# Side-chain changes in a minibinder against a Methylobacterium response regulator

Target, a Methylobacterium response regulator (possibly a single domain of it): MEPSSPITTYRCICESVSHPEPCALVVDDDGLIRMDAMDILQDAGFRTFEASDGDKAMTLLAREHAVIVLLFTDVQMPGTRNGFAVARETASRWPHIAIVVASGHVRPEPGEMPEVARFIGKPFTSDMVHDHLRDILPDGRKPAPLRNREQAGSAP

Starting binder, 89 residues: QNSEEEEKILEKIMTKYLEKIKEVLKEFEKTGDLKSTLEKIYKYADQFMIEVEKNVKNPKIVKRAKKYKKRILRVVKKYMEETEKKQKQ

This is the structural model for those sequences.
């Protein structure tokens, strides 16, 4: 069949290419909180990109969207784009990217963020973030540490 | 049971001590005094746990606070390392 059988070799190559290390973008103007979120996501198995405001986030997304599977963004940030604007533009332009919006428990009004985006309250813990990620990421995009948080069990 | 109240209390304590940590890190950005800054950070981390254990009785919530403290201390050290790199000019 394939001397490097297209089906067999293709499946192995596709699995490597189709499942590169998942990348997440963290957007927060607070350097400590941004680094905290990056640490949580790195522990879950993501590589991370970071941006300190919404405009820089959009520039980075335009360049790296193909490898980014998760946007983790604060709501209130200085500049021309707040986190809701970043979330709306991301959902419109790159629907493959899962979106988490973090805020101090203020829920958005209808239409302020995309319906597919998930809200998480601040201050957040590792368990809070990991639980949300298990809910919103497809199984093929869950890195191994995230699956191990469920103790190898199934979701409910 | 008032597990929901204790979660809110933890949230307030976490917010309080994060602000104290941010103030110490702003001073560090000016002084570069690593040892003095770490001593203050560890002292606040200890005070955080004392206040949590004083106000929160649910052991699952206390355990989560201990995990949060450990993670924040790790992140603070990374933040200080990055700050020193910037100050090499």
């Amino acid at each position: 069949m394939e001397p490097s059988s297209p089906i067999t070799t293709y499946r192995c190559i596709c699995e490597s290419v189709s499942h590169p290390e998942p990348c997440a973008l963290v957007v927060d103007d607070d350097g400590l909180i941004r680094m905290d979120a990056m640490d949580i996501l790195q522990d879950a198995g993501f590589r991370t990109f970071e941006a300190s405001d919404g405009d820089k986030a959009m520039t980075l997304l335009a360049r790296e969207h193909a490898v980014i599977v998760l946007l983790f963004t604060d709501v209130q940030m200085p500049g021309t784009r707040n986190g809701f604007a970043v979330a709306r533009e991301t959902a419109s332009r790159w629907p493959h990217i899962a979106i988490v919006v973090a805020s101090g428990h203020v829920r958005p009004e209808p239409g302020e963020m995309p319906e597919v985006a998930r809200f998480i309250g601040k201050p957040f813990t590792s368990d809070m973030v990991h639980d949300h990620l298990r809910d919103i990421l497809p199984d093929g995009r869950k890195p191994a540490p995230l699956r191990n948080r469920e103790q190898a069990g199934s979701a409910p | 049971q008032n597990s929901e109240e204790e979660e809110k209390i933890l949230e307030k304590i976490m917010t309080k001590y994060l602000e104290k940590i941010k103030e110490v890190l702003k001073e560090f950005e000016k002084t570069g005094d690593l040892k003095s800054t770490l001593e203050k950070i560890y002292k606040y981390a200890d005070q955080f746990m004392i206040e949590v254990e004083k106000n929160v009785k649910n052991p699952k919530i206390v355990k989560r606070a201990k995990k949060y403290k450990k993670r924040i201390l790790r992140v603070v050290k990374k933040y200080m390392e990055e700050t020193e790199k910037k100050q090499k000019q």

The site on the target comprises a helical face (G31, L32, I33, M35, D36, D39, I40, D43), the loop residues D30, P123, F124 and T125, and the helical stretch S126, D127 and M128. It mixes hydrophobic side chains with aspartates, and the binder meets it with helices 1 and 3. All structures and binding effects described here are predictions, offered as plausible estimates rather than measurements.

Each step changes binder residues in the parent sequence, the best design up to that point, and is compared with it.

## 1. L25Y/R71F/V75T/K78I

With L25Y/R71F/V75T/K78I the modelled interface deteriorates, and the binder cannot be placed reliably. In the parent, L25 rests on target L32, V75 lies against M35, D36 and D39, and K78 pairs with D39. R71 forms a salt bridge with D36, contacts I40, and hydrogen-bonds to S126 and the F124 backbone. Removing positive charge opposite an acidic surface is a plausible cause, but the four changes cannot be separated. The parent stays.

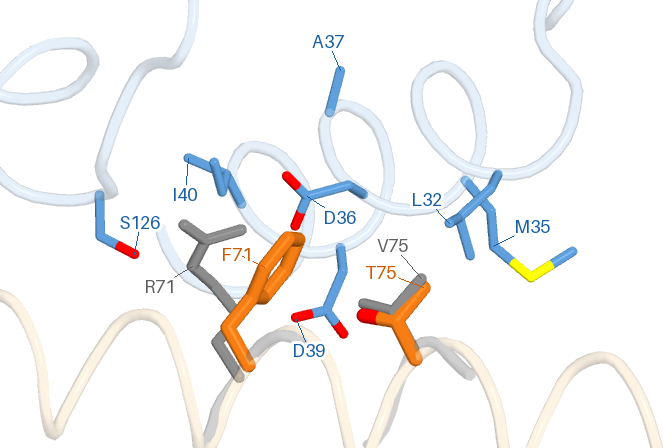
R71F and V75T overlaid on the parent pose near target M35, D36, D39 and I40, with old side chains gray, new ones orange and target residues blue. Each close-up shows one of several predicted models, with close polar atoms joined by dashes; the description keeps to bonds found in a majority of the models.

## 2. Y68R

Y68R causes the modelled interface to deteriorate and is discarded. The tyrosine only grazes target F124 and T125, yet no dependable pose emerges without it. Its ring may support local packing in a way that a flexible, charged side chain cannot.

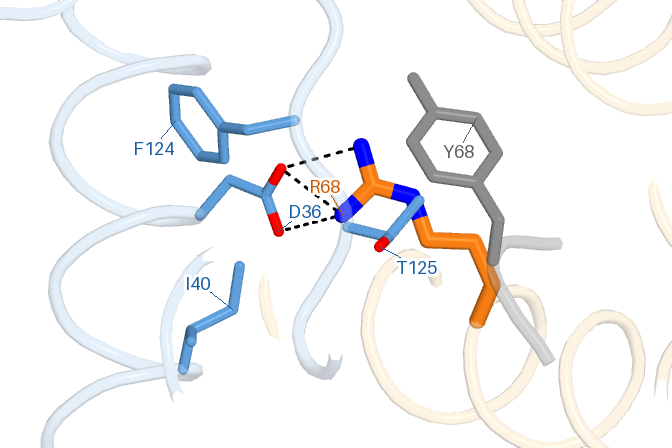
Y68R beside target D36, I40, F124 and T125.

## 3. E11A/K22Y/R74Y/Y79K

The modelled interface deteriorates under E11A/K22Y/R74Y/Y79K, leaving the binding mode uncertain. In the parent, E11 merely brushes target P123, but K22 pairs with D30 and leans on I33, R74 bridges D39 and D43, and Y79 covers G31, L32 and M35. Tyrosines cannot replace those salt bridges, and lysine is a poor match for a hydrophobic patch. Any of these could contribute, and none is kept.

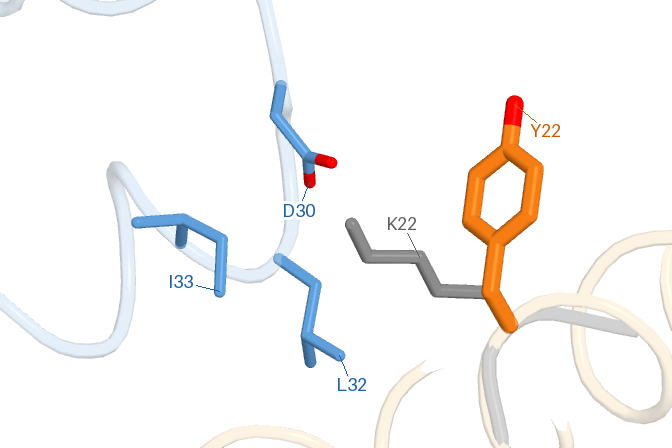
K22Y superimposed on the parent pose, with target D30, L32 and I33.

## 4. R64E

R64E improves the modelled interface and enters the parent sequence. The arginine hardly reaches target T125, whereas the glutamate sits against it and forms a hydrogen bond. A shorter side chain able to accept a hydrogen bond appears to suit this threonine, even though the wider site is acidic.

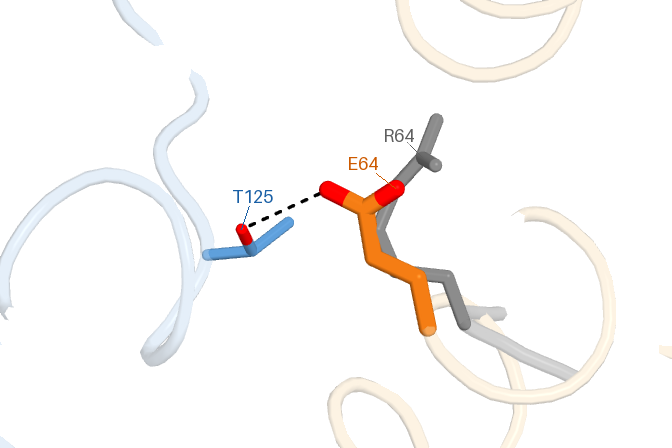
R64E next to target T125.

## 5. K78P

K78P leaves the modelled interface essentially unchanged and is not adopted. The salt bridge from K78 to target D39 gives way to a faint contact with M35. Elsewhere, binder R71 gains packing against D36 while K22 loses its contact with I33. Proline usually disturbs a helix, so its tolerance suggests that little depends on this position.

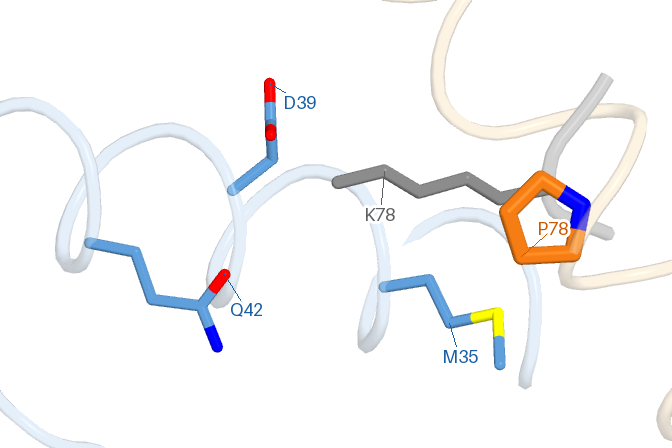
K78P with target M35, D39 and Q42.

## 6. I72V

After I72V the modelled interface deteriorates sharply, and the parent is retained. I72 makes only marginal contact with target D36, yet removing one methyl group leaves no trustworthy pose. The contacts do not explain so large an effect, though isoleucine may help hold helix 3 in place.

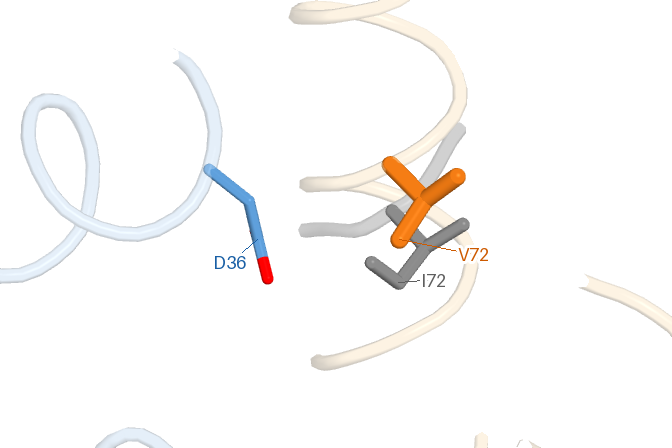
I72V opposite target D36.

## 7. K78M

The modelled interface holds steady with K78M, which is not carried forward. Methionine trades the salt bridge with target D39 for hydrophobic contact with M35. As with proline, the charge at position 78 seems dispensable.

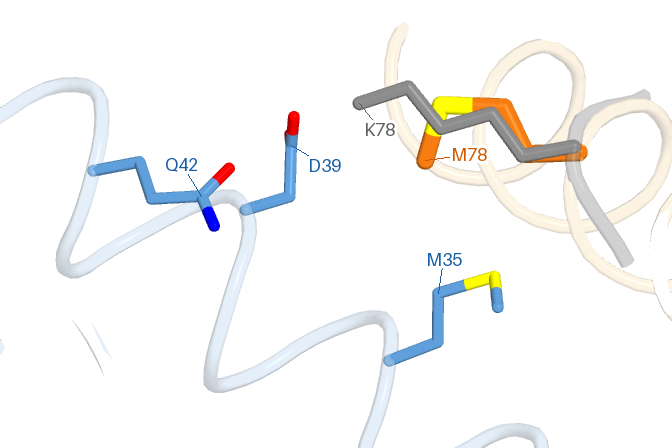
K78M near target M35, D39 and Q42.

## 8. V76I

With V76I the modelled interface improves greatly, and the variant becomes the parent sequence. Valine and isoleucine both just skim target L32, and the salt bridge between binder K78 and D39 disappears, so the contacts do not account for the gain. The extra methyl group may fill space within the binder and steady its binding face.

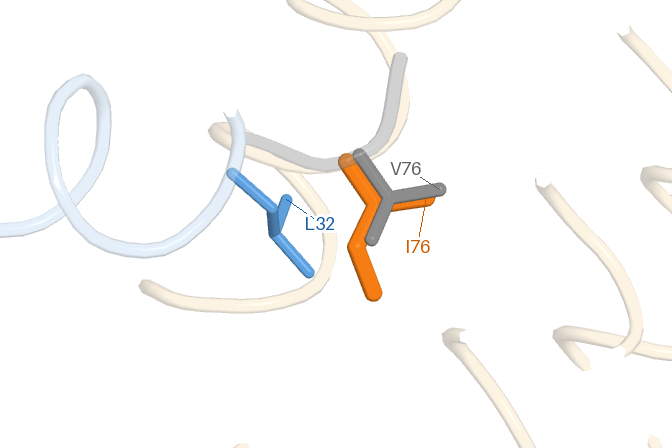
V76I near target L32.

## 9. E81A

E81A makes no appreciable difference to the modelled interface, so E81 remains. Neither residue has a lasting contact with the target. Binder R71, which in the current parent pairs with target D43, exchanges that partner for D36, apparently at no net cost.

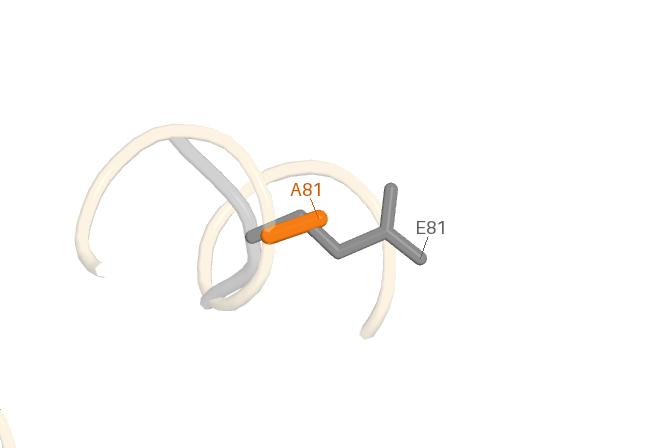
E81A, with no target residue near enough to be shown.

## 10. E7M/E53V/P59K/K67R

E7M/E53V/P59K/K67R improves the modelled interface, and all four changes join the parent sequence. Only position 67 contacts the target consistently, with arginine preserving the lysine's salt bridge to D127. Binder E64 now also lies against D127, despite their like charges, and R71 shifts from D43 to D36. The binder becomes more positive overall, which may suit the acidic site, but no single change can be credited.

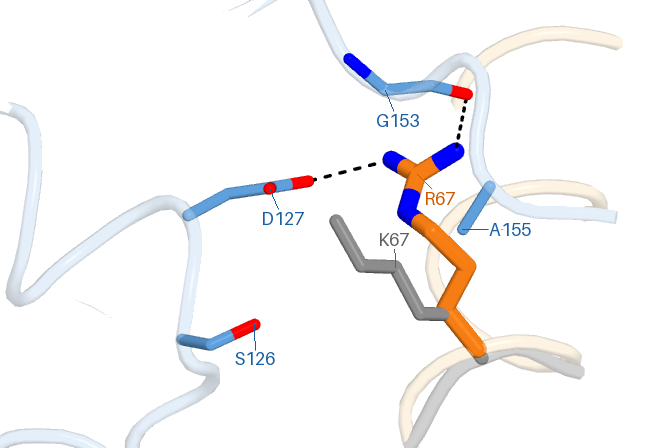
K67R with target S126 and D127.

## 11. T15I/K22L/E64L/Y79Q

For T15I/K22L/E64L/Y79Q the modelled interface deteriorates severely, with no convincing placement of the binder. In the parent, T15 has only a glancing contact with target P123. Leucines, however, cannot form the salt bridge from K22 to D30 or the hydrogen bond from E64 to T125, and glutamine lacks the ring that Y79 lays over G31, L32 and M35. These losses probably outweigh any relief of repulsion between E64 and D127. The set is dropped.

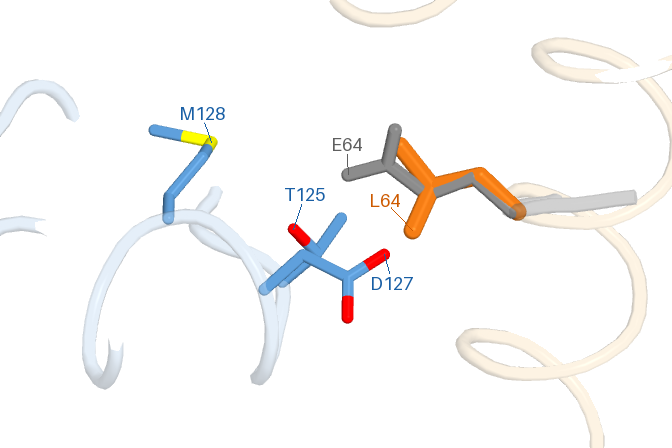
E64L overlaid on the parent pose, with target T125, D127 and M128.

## 12. E11K/K70A/R71Q/I72L

A large deterioration of the modelled interface follows E11K/K70A/R71Q/I72L, and the pose becomes unreliable. E11 scarcely meets target P123, and K70 has no regular partner on the target. R71, by contrast, now bridges D36 and D39 while resting on I40, and I72 lies against D36. Neutral glutamine cannot form those salt bridges, and leucine reshapes a position already sensitive to valine. Either could be responsible, and the parent stands.

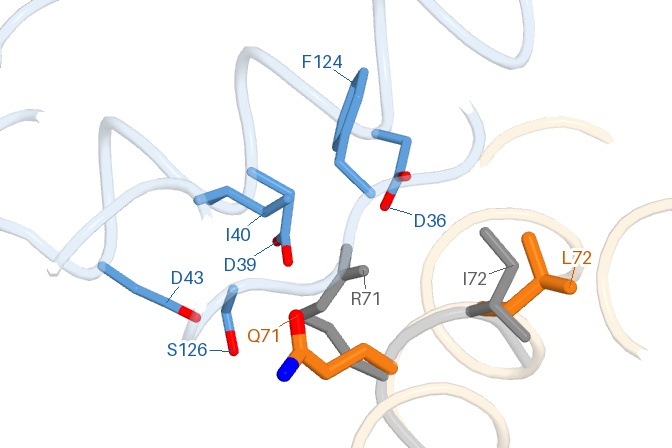
R71Q and I72L superimposed on the parent pose, near target D36, D39, I40 and D43.

## 13. K12E/I13T/V53K/R71Q

K12E/I13T/V53K/R71Q makes the modelled interface deteriorate strongly and is set aside. No credible binding mode is found. Of the four original residues, only R71 consistently contacts the target, so losing its salt bridges to D36 and D39 is the likeliest cause. That fits steps 1 and 12, although R71 is never changed alone and the other changes could disturb the binder's fold.

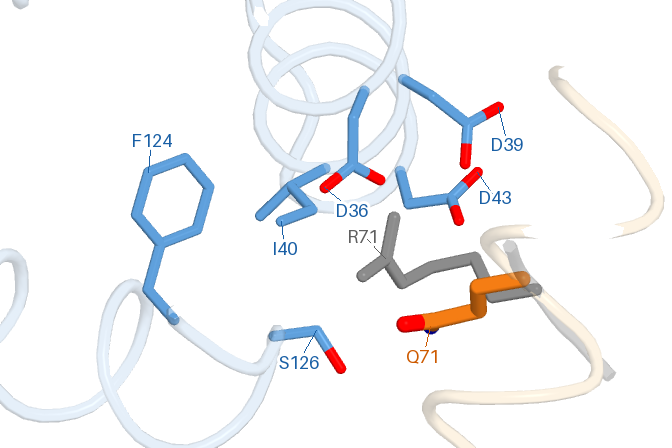
R71Q laid onto the parent pose, with target D36, D39, I40 and D43.

## 14. K78M

Applied to the current parent, K78M leaves the modelled interface much as it was, and lysine is kept. K78 by now rests against target M35 instead of pairing with D39, and methionine simply reproduces that contact.

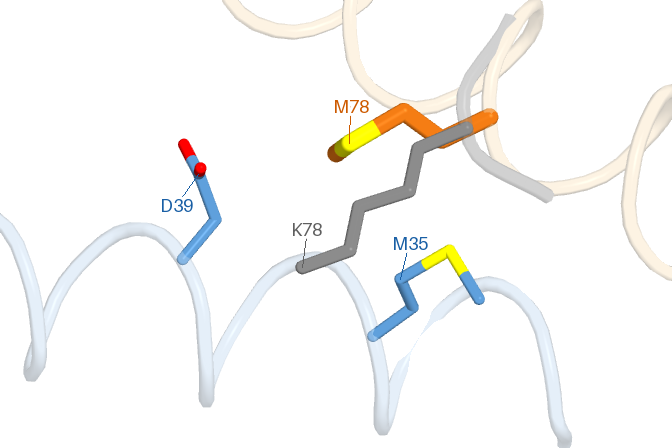
K78M alongside target M35 and D39.

## 15. E84L

The modelled interface deteriorates with E84L, so the glutamate stays. Neither side chain makes sustained contact with the target, and the cause is unclear. Glutamate may help stabilize the end of helix 3.

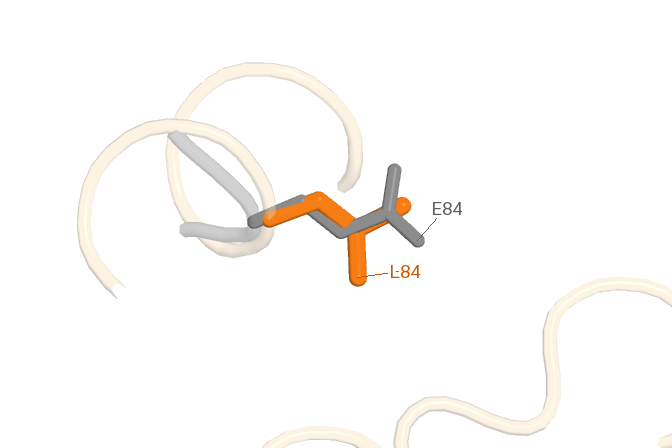
E84L, which has no target residue close enough to draw.

## 16. Y68Q

On introducing Y68Q, the modelled interface deteriorates, and the change is rejected. Glutamine keeps the tyrosine's contact with target T125 and adds a hydrogen bond to S126. Binder R71 also gains a hydrogen bond to S126 and packing against D39, but L18 loses contact with I33. Together with Y68R, this suggests that the aromatic ring matters more than added polar contacts.

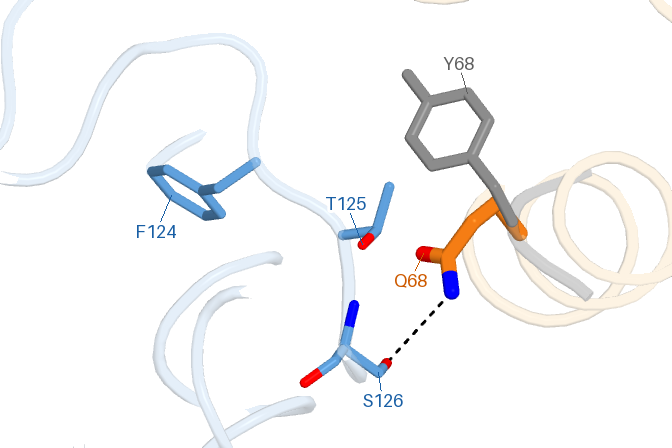
Y68Q with target F124, T125 and S126.

## Final design and target preferences

The best design is the one from step 10, carrying E7M/E53V/P59K/R64E/K67R/V76I. Its modelled interface is greatly improved over the start and is predicted with confidence.

Final binder: QNSEEEMKILEKIMTKYLEKIKEVLKEFEKTGDLKSTLEKIYKYADQFMIEVVKNVKNKKIVKEAKRYKKRILRVIKKYMEETEKKQKQ

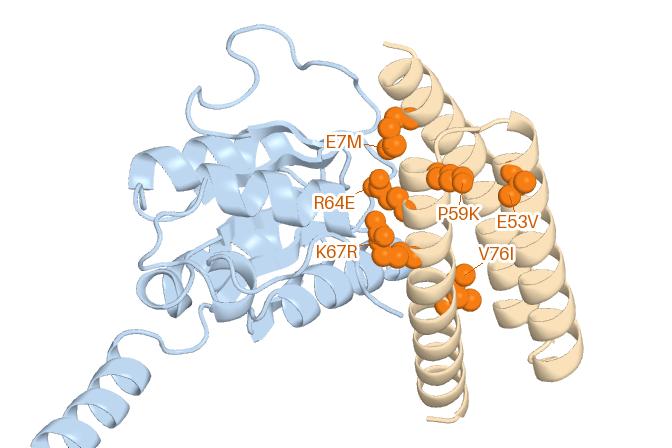
The final complex, with the target pale blue, the binder pale orange and side chains that differ from the start as orange spheres.

The predictions favor positive binder side chains opposite the target's aspartates: K22 at D30, R67 at D127, R71 at D36 and D39, and R74 at D39 and D43. Hydrophobic and aromatic residues complete the interface, with M14 on P123, F124 and T125, L18 on I33, L25 on L32, V75 on M35 and its acidic neighbors, and Y79 over G31, L32 and M35. These roles are inferred from contacts and, in some cases, grouped changes.

Single changes give more direct support for a hydrogen-bonding glutamate at binder position 64, tyrosine at 68, and isoleucine rather than valine at 72 and 76. Position 78 tolerates varied side chains, and 81 accepts alanine. The predictions argue against replacing Y68 with a flexible polar residue, shortening I72, placing leucine at 84, or combining changes that strip positive charge from K22, R71 or R74.